# Nanobody variants against the response regulator TmoT

The target was the response regulator protein TmoT from Pseudovibrio.

Target sequence: MIYIVEDDVSVRDAIARMFESLDLSCAAFADGESFLADASPRLEDTVFVDLHLPGLAGSDLIEKVAALDEAPQIVAISGQPLWKITRELPKMNATPIVRKPLKEQDLLTYV

Starting nanobody, numbered sequentially along the chain: QVQLQESGGGLVQAGGSLRLSCAASGNSISYYDIGWYRQAPGKEREFVAAIDTDGTTHYADSVKGRFTISRDNAKNTVYLQMNSLKPEDTAVYYCASILRGYWGQGTQVTVSS

The two are predicted to dock like this:
């Protein structure tokens, strides 16, 4: 199962359509709170988390999901330029990052 | 997958120099944006320097002009040349792939007065 947490509806829809076209199951959430309430990610799952979310910050969501006993693979999505990601990397706790604009190849690396 | 291993740390007098190496195995280092980070006792890990895949370099203000990052793809290694070292540079130094989440084990650098 692929999970996407992204507040931008256009980005969320584009990612969901891309995975659907490849016959991959995808569930999309607009914020971290709805993901924590409704999703049940498993060890074999992949969770893409936009770092810029309303409400619960993406970095805080990542920490919560990583703390699960059988945590899924977590991949951060960032719209920041590389130089800013580079300076903030220590806060990511070894989480891989895919940069916007999102490319199919970059997302499929983790699926 | 890539594994990163730091080397070249040690004890050095203030004003001295060290060269750190970040050697990659399992894949070519040319595929990765590589950064150096450091953590002093009781402090959070902080950015030092980075080199991206096209050779563009970035430095923290505190090391600019003293440290130089470079890449040697033939040796599958990224280097950090550290000159004019200060006691404040004392830390464990880590190399990391910026986007892929791979970190080395760290190498200790100690700068004495």
């Amino acid at each position: 199962m692929i999970y996407i947490v992204e507040d931008d509806v256009s980005v969320r829809d584009a990612i969901a359509r891309m995975f659907e076209s490849l016959d991959l199951s995808c569930a999309a959430f607009a914020d971290g709170e709805s993901f924590l309430a409704d999703a049940s990610p498993r060890l074999e799952d992949t969770v893409f988390v936009d770092l810029h979310l309303p409400g619960l910050a993406g970095s805080d969501l990542i920490e919560k999901v990583a703390a699960l006993d059988e945590a899924p693979q977590i991949v951060a999505i960032s719209g920041q330029p590389l130089w800013k990601i580079t300076r903030e990397l220590p806060k990511m706790n070894a989480t891989p990052i895919v940069r916007k604009p999102l490319k199919e190849q970059d997302l499929l690396t983790y699926v | 997958q890539v594994q990163l291993q730091e080397s070249g740390g040690g004890l050095v007098q203030a004003g001295g120099s060290l060269r750190l190496s970040c050697a990659a195995s399992g894949n070519s280092i040319s595929y990765y944006d590589i950064g150096w980070y450091r953590q002093a006792p009781g402090k959070e890990r902080e950015f030092v320097a980075a080199i991206d895949t096209d050779g563009t370099t970035h430095y923290a203000d505190s090391v600019k002009g003293r440290f130089t990052i470079s890449r040697d793809n033939a040796k599958n290694t990224v280097y950090l040349q550290m000159n004019s070292l200060k006691p404040e540079d004392t830390a464990v130094y880590y190399c990391a792939s910026i986007l892929r989440g791979y970190w080395g084990q760290g190498t200790q650098v100690t700068v004495s007065s």

Every structure and binding outcome described here was predicted by computation, and none was measured.

## CDR2 and the target helix

The first mutant changed binder tyrosine 59 to arginine. Tyr59 had formed a backbone hydrogen bond with target Arg87. In the model, the swap appeared to leave the binder far worse at binding than the starting baseline. The mutant could not be placed reliably on the target, and the contacts did not explain why, since arginine offers the same backbone.

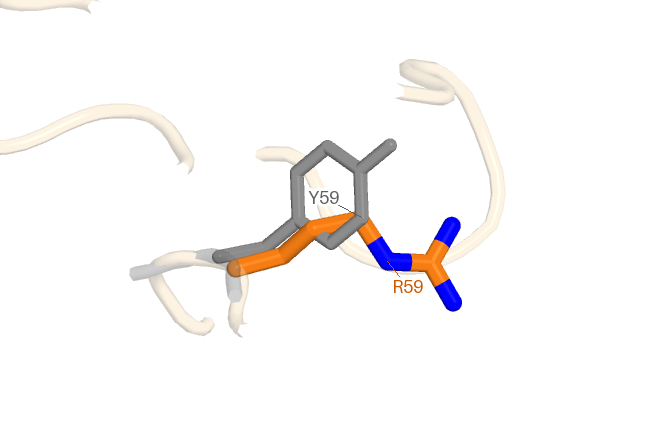
Tyrosine 59 to arginine, with no target residue near enough to draw; close-ups show old side chains in gray, new ones in orange and target residues in blue. Each close-up shows one of several predicted models, with close polar atoms joined by dashes; the text counts only contacts that most of the models share.

Next, binder histidine 58, which only grazed target Trp83, was changed to methionine. This variant was predicted to bind better and became the baseline. Met58 lay against target Trp83 and Thr86, probably because its flexible, nonpolar chain fitted the helix surface more closely than the polar ring had.

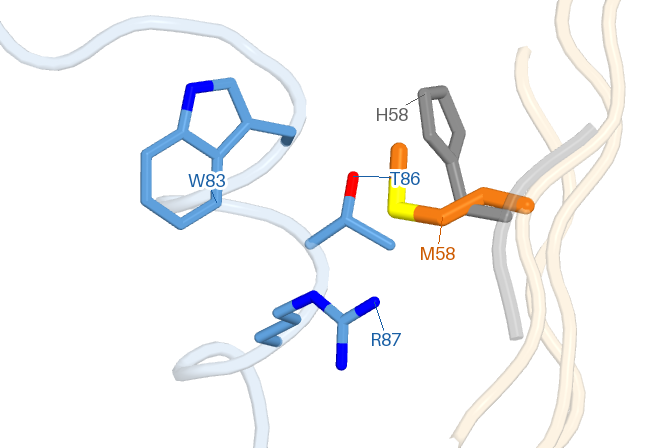
Histidine 58 to methionine, with target Trp83, Thr86 and Arg87.

## CDR3 and the target's loop and strand

Three binder swaps came together: aspartate 52 to glutamate, arginine 100 to glutamate and glycine 101 to histidine. The old residues had only brushed the target: Asp52 at Leu82, Arg100 at Pro96, Thr109 and Tyr110, and Gly101 at Ala94 and Pro96. Predicted affinity improved, and all three were carried forward. The longer Glu52 rested on target Leu82, while Glu100 stayed peripheral. His101 met target Leu89, Ala94 and Thr95 and hydrogen-bonded to the Thr95 backbone, and binder Ile98 gained contact with target Ile85. Filling the space beside glycine plausibly helped, although no swap was tested alone.

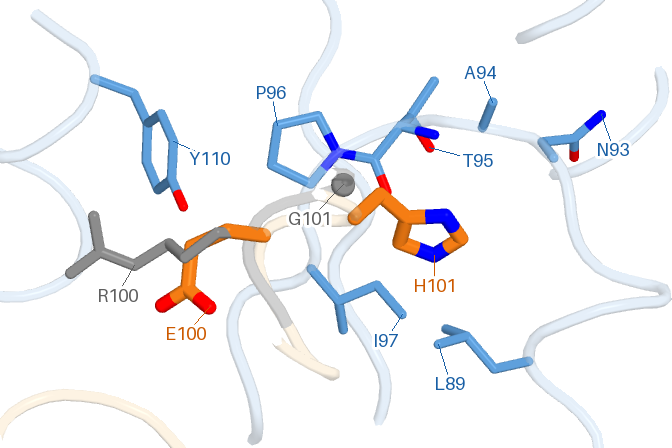
Glycine 101 to histidine and arginine 100 to glutamate, with target Leu89, Asn93 to Ile97 and Tyr110.

The next mutant changed binder leucine 99 to aspartate and histidine 101 to proline. Besides the His101 contacts just described, this involved those of Leu99, which had touched target Leu82, Ile85, Ile97 and Arg99 and formed a backbone-to-backbone hydrogen bond with Ile97. Computationally, it looked like a far worse binder than the baseline, and no dependable complex emerged. A charge among nonpolar residues and the loss of the histidine's hydrogen bond could each have contributed.

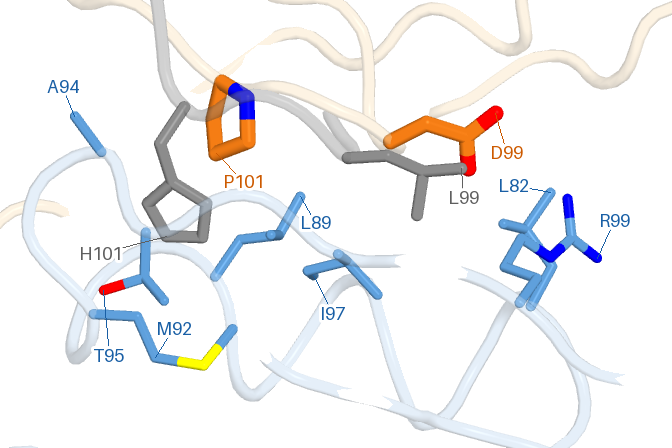
Leucine 99 to aspartate and histidine 101 to proline, with target Leu82, Leu89, Thr95, Ile97 and Arg99.

Binder isoleucine 98, which sat against target Ile85, Thr86 and Leu89, was then changed to aspartate. The swap severely compromised predicted affinity and left the binding position uncertain. Aspartate probably could neither replace the hydrophobic contact nor shed its water cheaply on this largely nonpolar helix face.

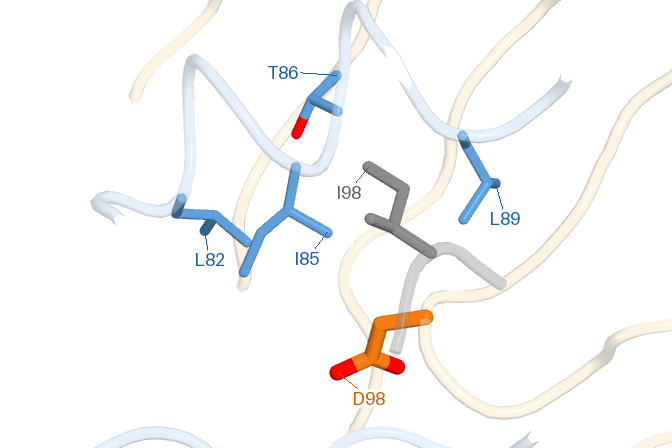
Isoleucine 98 to aspartate, laid onto the baseline's pose, with target Leu82, Ile85, Thr86 and Leu89.

Binder histidine 101 to proline was next tested alone, again replacing the ring that touched target Leu89, Ala94 and Thr95. Against the baseline, it was expected to lose on binding by a wide margin. Pro101 touched the same three residues, but the hydrogen bond to Thr95 disappeared, as did the contact between binder Ile98 and target Ile85. A new hydrogen bond from binder Glu100 to target Tyr110 and a contact from binder Trp103 to target Pro90 evidently did not compensate. Proline cannot donate a hydrogen bond and restricts the backbone, either of which may have mattered.

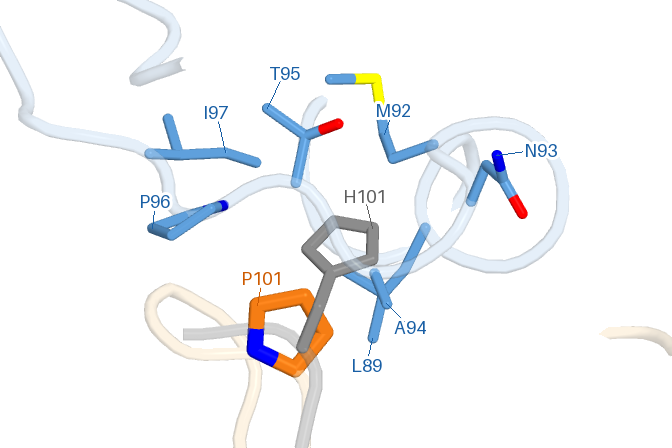
Histidine 101 to proline, with target Leu89 and Met92 to Ile97.

Another mutant combined binder isoleucine 98 to aspartate with leucine 99 to aspartate. Together, the old residues had spanned the target from helix residues Leu82, Ile85, Thr86 and Leu89 to strand residues Ile97 and Arg99. The pair appeared to leave the modelled binder far worse at binding, without a settled orientation. Two adjacent charges presumably suited this hydrophobic patch poorly, even with target Arg99 nearby.

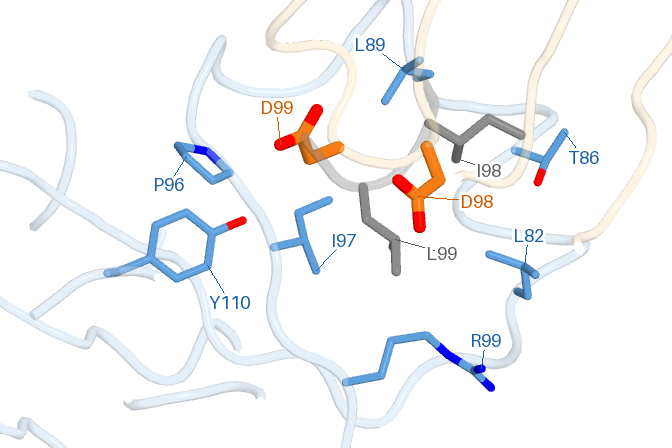
Isoleucine 98 and leucine 99 each to aspartate, laid onto the baseline's pose, with target Leu82, Thr86, Leu89, Ile97 and Arg99.

The binder then received aspartate 33 to glutamate, isoleucine 98 to asparagine and histidine 101 to isoleucine. Asp33, in CDR1, had touched target Leu82, Ile98 the helix around Thr86, and His101 Leu89 and the following loop. This variant was predicted to be much less able to bind, and its placement was unreliable. It made a nonpolar contact polar and removed a hydrogen-bonding ring, but the effects could not be separated.

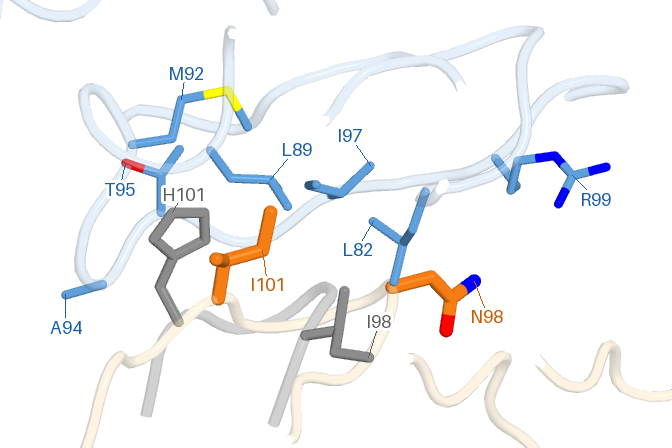
Isoleucine 98 to asparagine and histidine 101 to isoleucine, with target Leu82, Leu89, Ala94, Thr95 and Ile97.

## CDR2 and the base of CDR3

In the binder's CDR2, glutamate 52 to aspartate and methionine 58 to histidine were combined with threonine 53 to isoleucine. Glu52 had touched target Leu82, Met58 had touched Trp83 and Thr86, and Thr53 had no stable contact. Predicted affinity fell far below the baseline, and no credible complex formed. Restoring two starting residues probably weakened the hold on the helix, though Ile53 may also have played a part.

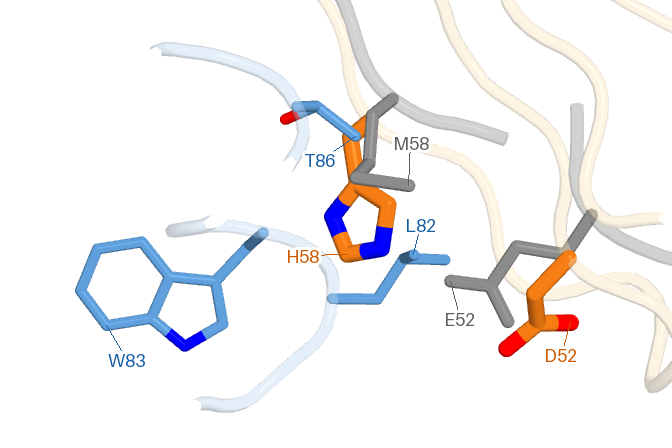
Glutamate 52 to aspartate and methionine 58 to histidine, with target Leu82, Trp83 and Thr86.

The next mutant paired binder tyrosine 59 to lysine with serine 97 to glycine. By then Tyr59 only skimmed target Arg87, and Ser97 had no lasting target contact. In the prediction it looked like a better binder, and it became the baseline. Lys59 regained the backbone hydrogen bond with Arg87, while Gly97 stayed clear of the target. Binder His101 added target Met92, and in this baseline its hydrogen bond went to the Asn93 backbone. Binder Trp103 gained target Pro90, and binder Ile98 lost target Ile85. Glycine may have let CDR3 resettle, but neither swap was isolated. The lysine result argued against positive charge alone explaining the earlier arginine outcome.

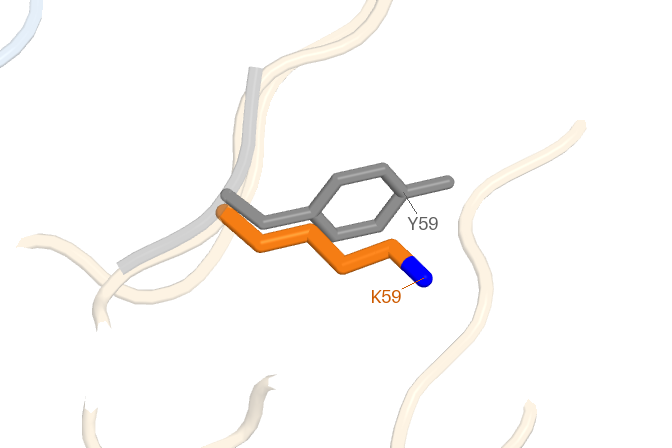
Tyrosine 59 to lysine, with no target residue near enough to draw.

## CDR3 and the contacts around target Leu82

Binder aspartate 33 to asparagine, isoleucine 98 to phenylalanine and glutamate 100 to proline followed. Asp33 had touched target Leu82, Ile98 had touched Thr86 and Leu89, and Glu100 had grazed Thr95 and Pro96. The combination sharply reduced predicted affinity and gave no trustworthy binding geometry. Phenylalanine may have been too bulky against the helix, or proline may have distorted CDR3.

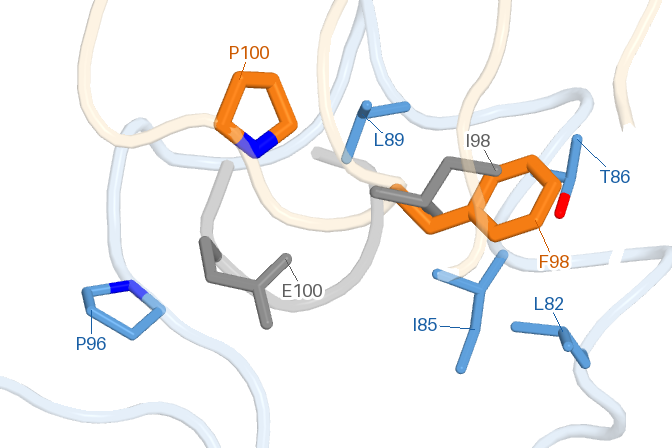
Isoleucine 98 to phenylalanine and glutamate 100 to proline, laid onto the baseline's pose, with target Leu82, Ile85, Thr86, Leu89 and Pro96.

The following mutant changed binder isoleucine 98 to glutamate and leucine 99 to aspartate, replacing the pair that bridged the target's helix and strand. It was predicted to lose heavily to the baseline, and its position was unresolved. Glutamate's extra length apparently did not offset the cost of putting charges near target Leu89 and Ile97.

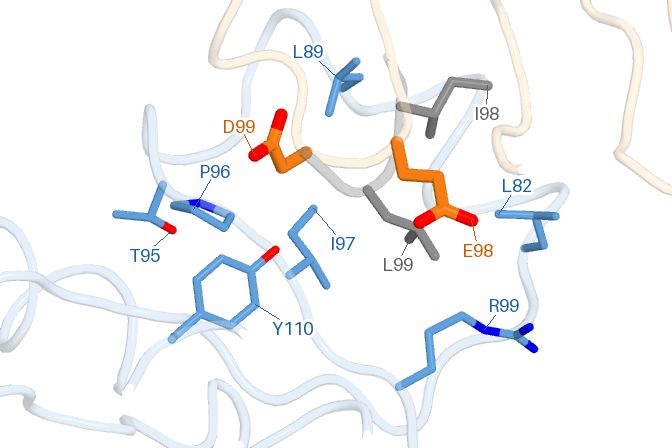
Isoleucine 98 to glutamate and leucine 99 to aspartate, laid onto the baseline's pose, with target Leu82, Leu89, Ile97 and Arg99.

Next came binder aspartate 33 to leucine, isoleucine 98 to methionine and glutamate 100 to arginine. The old residues had met target Leu82, Thr86 and Leu89, and, faintly, Thr95 and Pro96, respectively. In the model, these swaps left the binder far worse at binding, with no well-defined complex. Methionine kept position 98 nonpolar, so isoleucine's branched shape may have mattered, though either other swap could have been responsible.

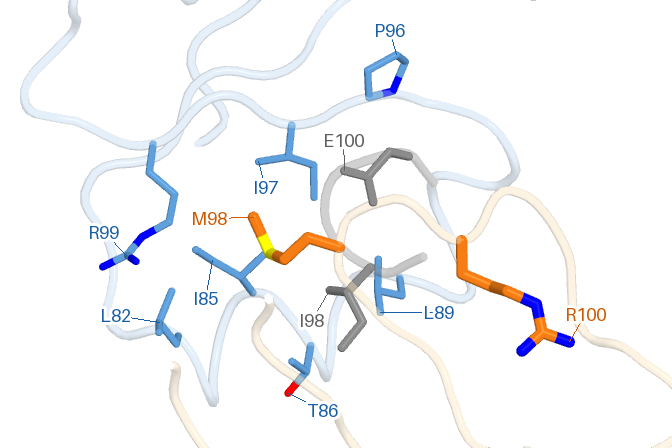
Isoleucine 98 to methionine and glutamate 100 to arginine, with target Leu82, Thr86, Leu89, Pro96 and Arg99.

Binder isoleucine 98 to methionine was also combined with leucine 99 to valine and histidine 101 to leucine. These residues had covered the target's helix, its strand at Ile97 and Arg99, and its loop from Met92 to Thr95. The variant was expected to be far less able to bind and could not be docked with confidence. All three replacements were hydrophobic, suggesting that the site also needed particular shapes or the histidine's polar ring.

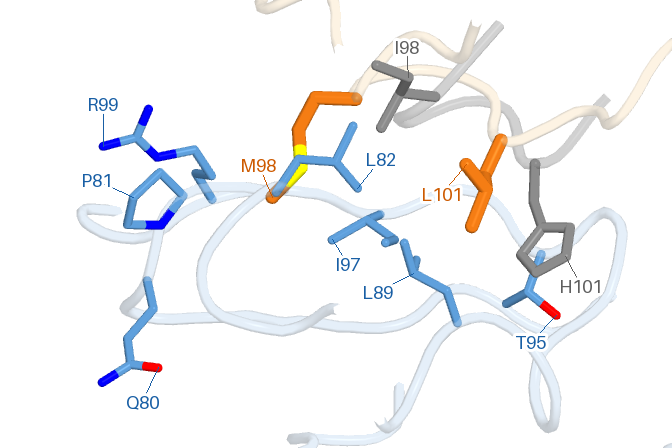
Isoleucine 98 to methionine and histidine 101 to leucine, with target Leu82, Leu89, Thr95, Ile97 and Arg99.

Binder alanine 96 to valine was then paired with histidine 101 to isoleucine. Ala96 had lightly touched target Leu89, which His101 also contacted along with the loop. Computed affinity was greatly diminished, and the arrangement was uncertain. Valine may have crowded the base of CDR3, and the isoleucine side chain could not hydrogen-bond to the target's Asn93 backbone.

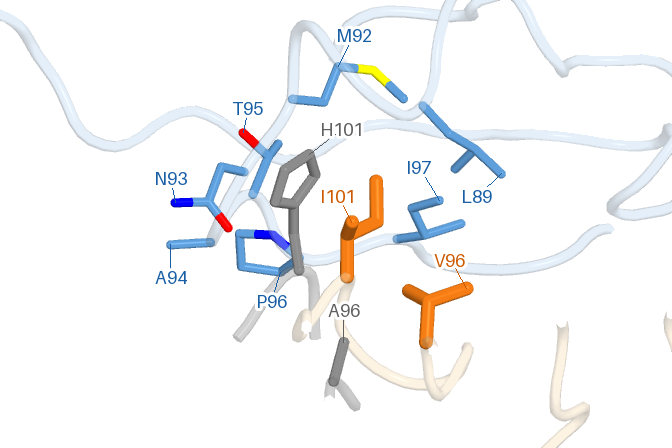
Alanine 96 to valine and histidine 101 to isoleucine, with target Leu89 and Met92 to Ile97.

Another mutant changed binder leucine 99 to phenylalanine and histidine 101 to proline. Leu99 had nestled among target Leu82, Ile85, Ile97 and Arg99, with His101 against the loop. It looked like a much worse binder in the prediction, which gave no reliable placement. Pro101 had already fared badly alone, so little could be inferred about phenylalanine.

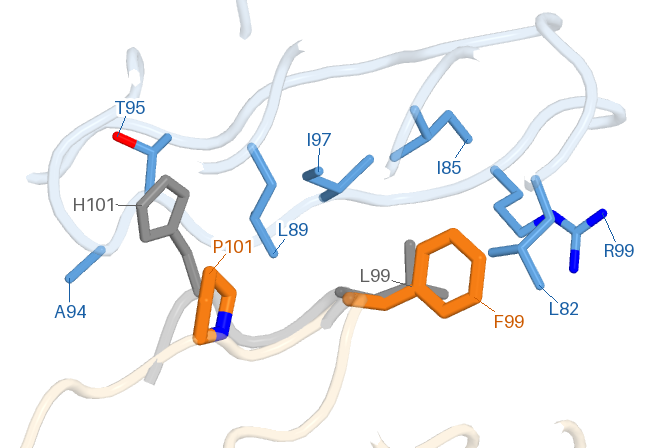
Leucine 99 to phenylalanine and histidine 101 to proline, with target Leu82, Ile85, Leu89, Ile97 and Arg99.

Binder glutamate 52 to leucine was tested with histidine 101 to tyrosine. Glu52 had touched target Leu82, and His101 had touched Leu89, Met92, Ala94 and Thr95 while bonding to the Asn93 backbone. The swaps strongly compromised predicted affinity. Leu52 still touched Leu82, but binder Asp33 no longer did. Tyr101 kept the histidine's neighbors, added Asn93 and hydrogen-bonded to the Met92 backbone instead. These contacts did not clearly explain the drop, though they suggested that simply having a hydrogen bond here was not enough.

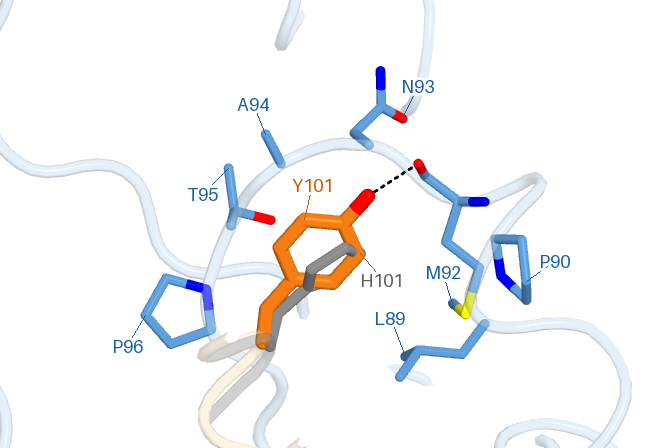
Histidine 101 to tyrosine, with target Leu89, Pro90 and Met92 to Pro96.

## The interface as a whole

The best design carried Glu52, Met58, Lys59, Gly97, Glu100 and His101. It was predicted to bind far better than the starting nanobody, with a confidently modelled interface.

Final sequence: QVQLQESGGGLVQAGGSLRLSCAASGNSISYYDIGWYRQAPGKEREFVAAIETDGTTMKADSVKGRFTISRDNAKNTVYLQMNSLKPEDTAVYYCAGILEHYWGQGTQVTVSS

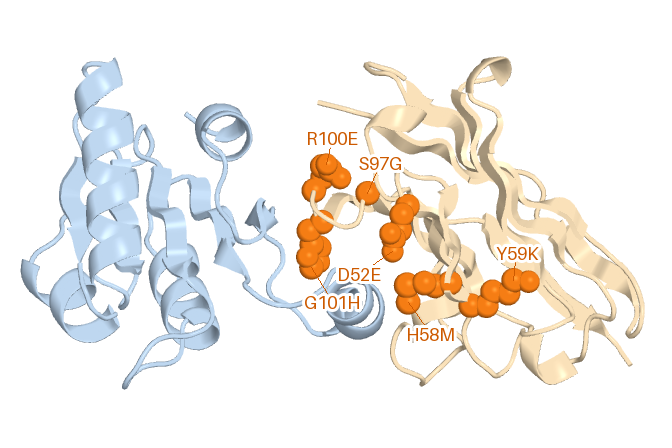
The final complex, with the target in pale blue, the binder in pale orange and side chains differing from the start as orange spheres.

The predictions favored a binder that covered the target's Leu82 to Pro90 helix and reached the adjoining loop and strand. Aliphatic side chains suited the center, with binder Ile98 against target Thr86 and Leu89, and binder Leu99 bridging helix and strand while pairing with the backbone of target Ile97. At binder position 101 they favored histidine, which both fitted against the loop and hydrogen-bonded to its backbone.

Along the helix, they favored flexible, nonpolar Met58 beside target Trp83, the one swap that helped in isolation. Glu52 beside target Leu82, Lys59 at target Arg87, and Gly97 and Glu100 were supported only in combinations. Binder Asp33 also touched Leu82, and the unaltered framework residues Tyr37, Arg45, Phe47 and Trp103 covered the helix from Thr86 to Pro90, with Tyr37 hydrogen-bonding to the Thr86 backbone.

The predictions most directly disfavored aspartate at binder position 98, proline at 101 and arginine at 59. Every mutant that replaced Ile98, Leu99 or His101 fared far worse, even with hydrophobic substitutes, although most carried several swaps. The models therefore favored keeping the shapes of these three side chains and keeping charge out of positions 98 and 99.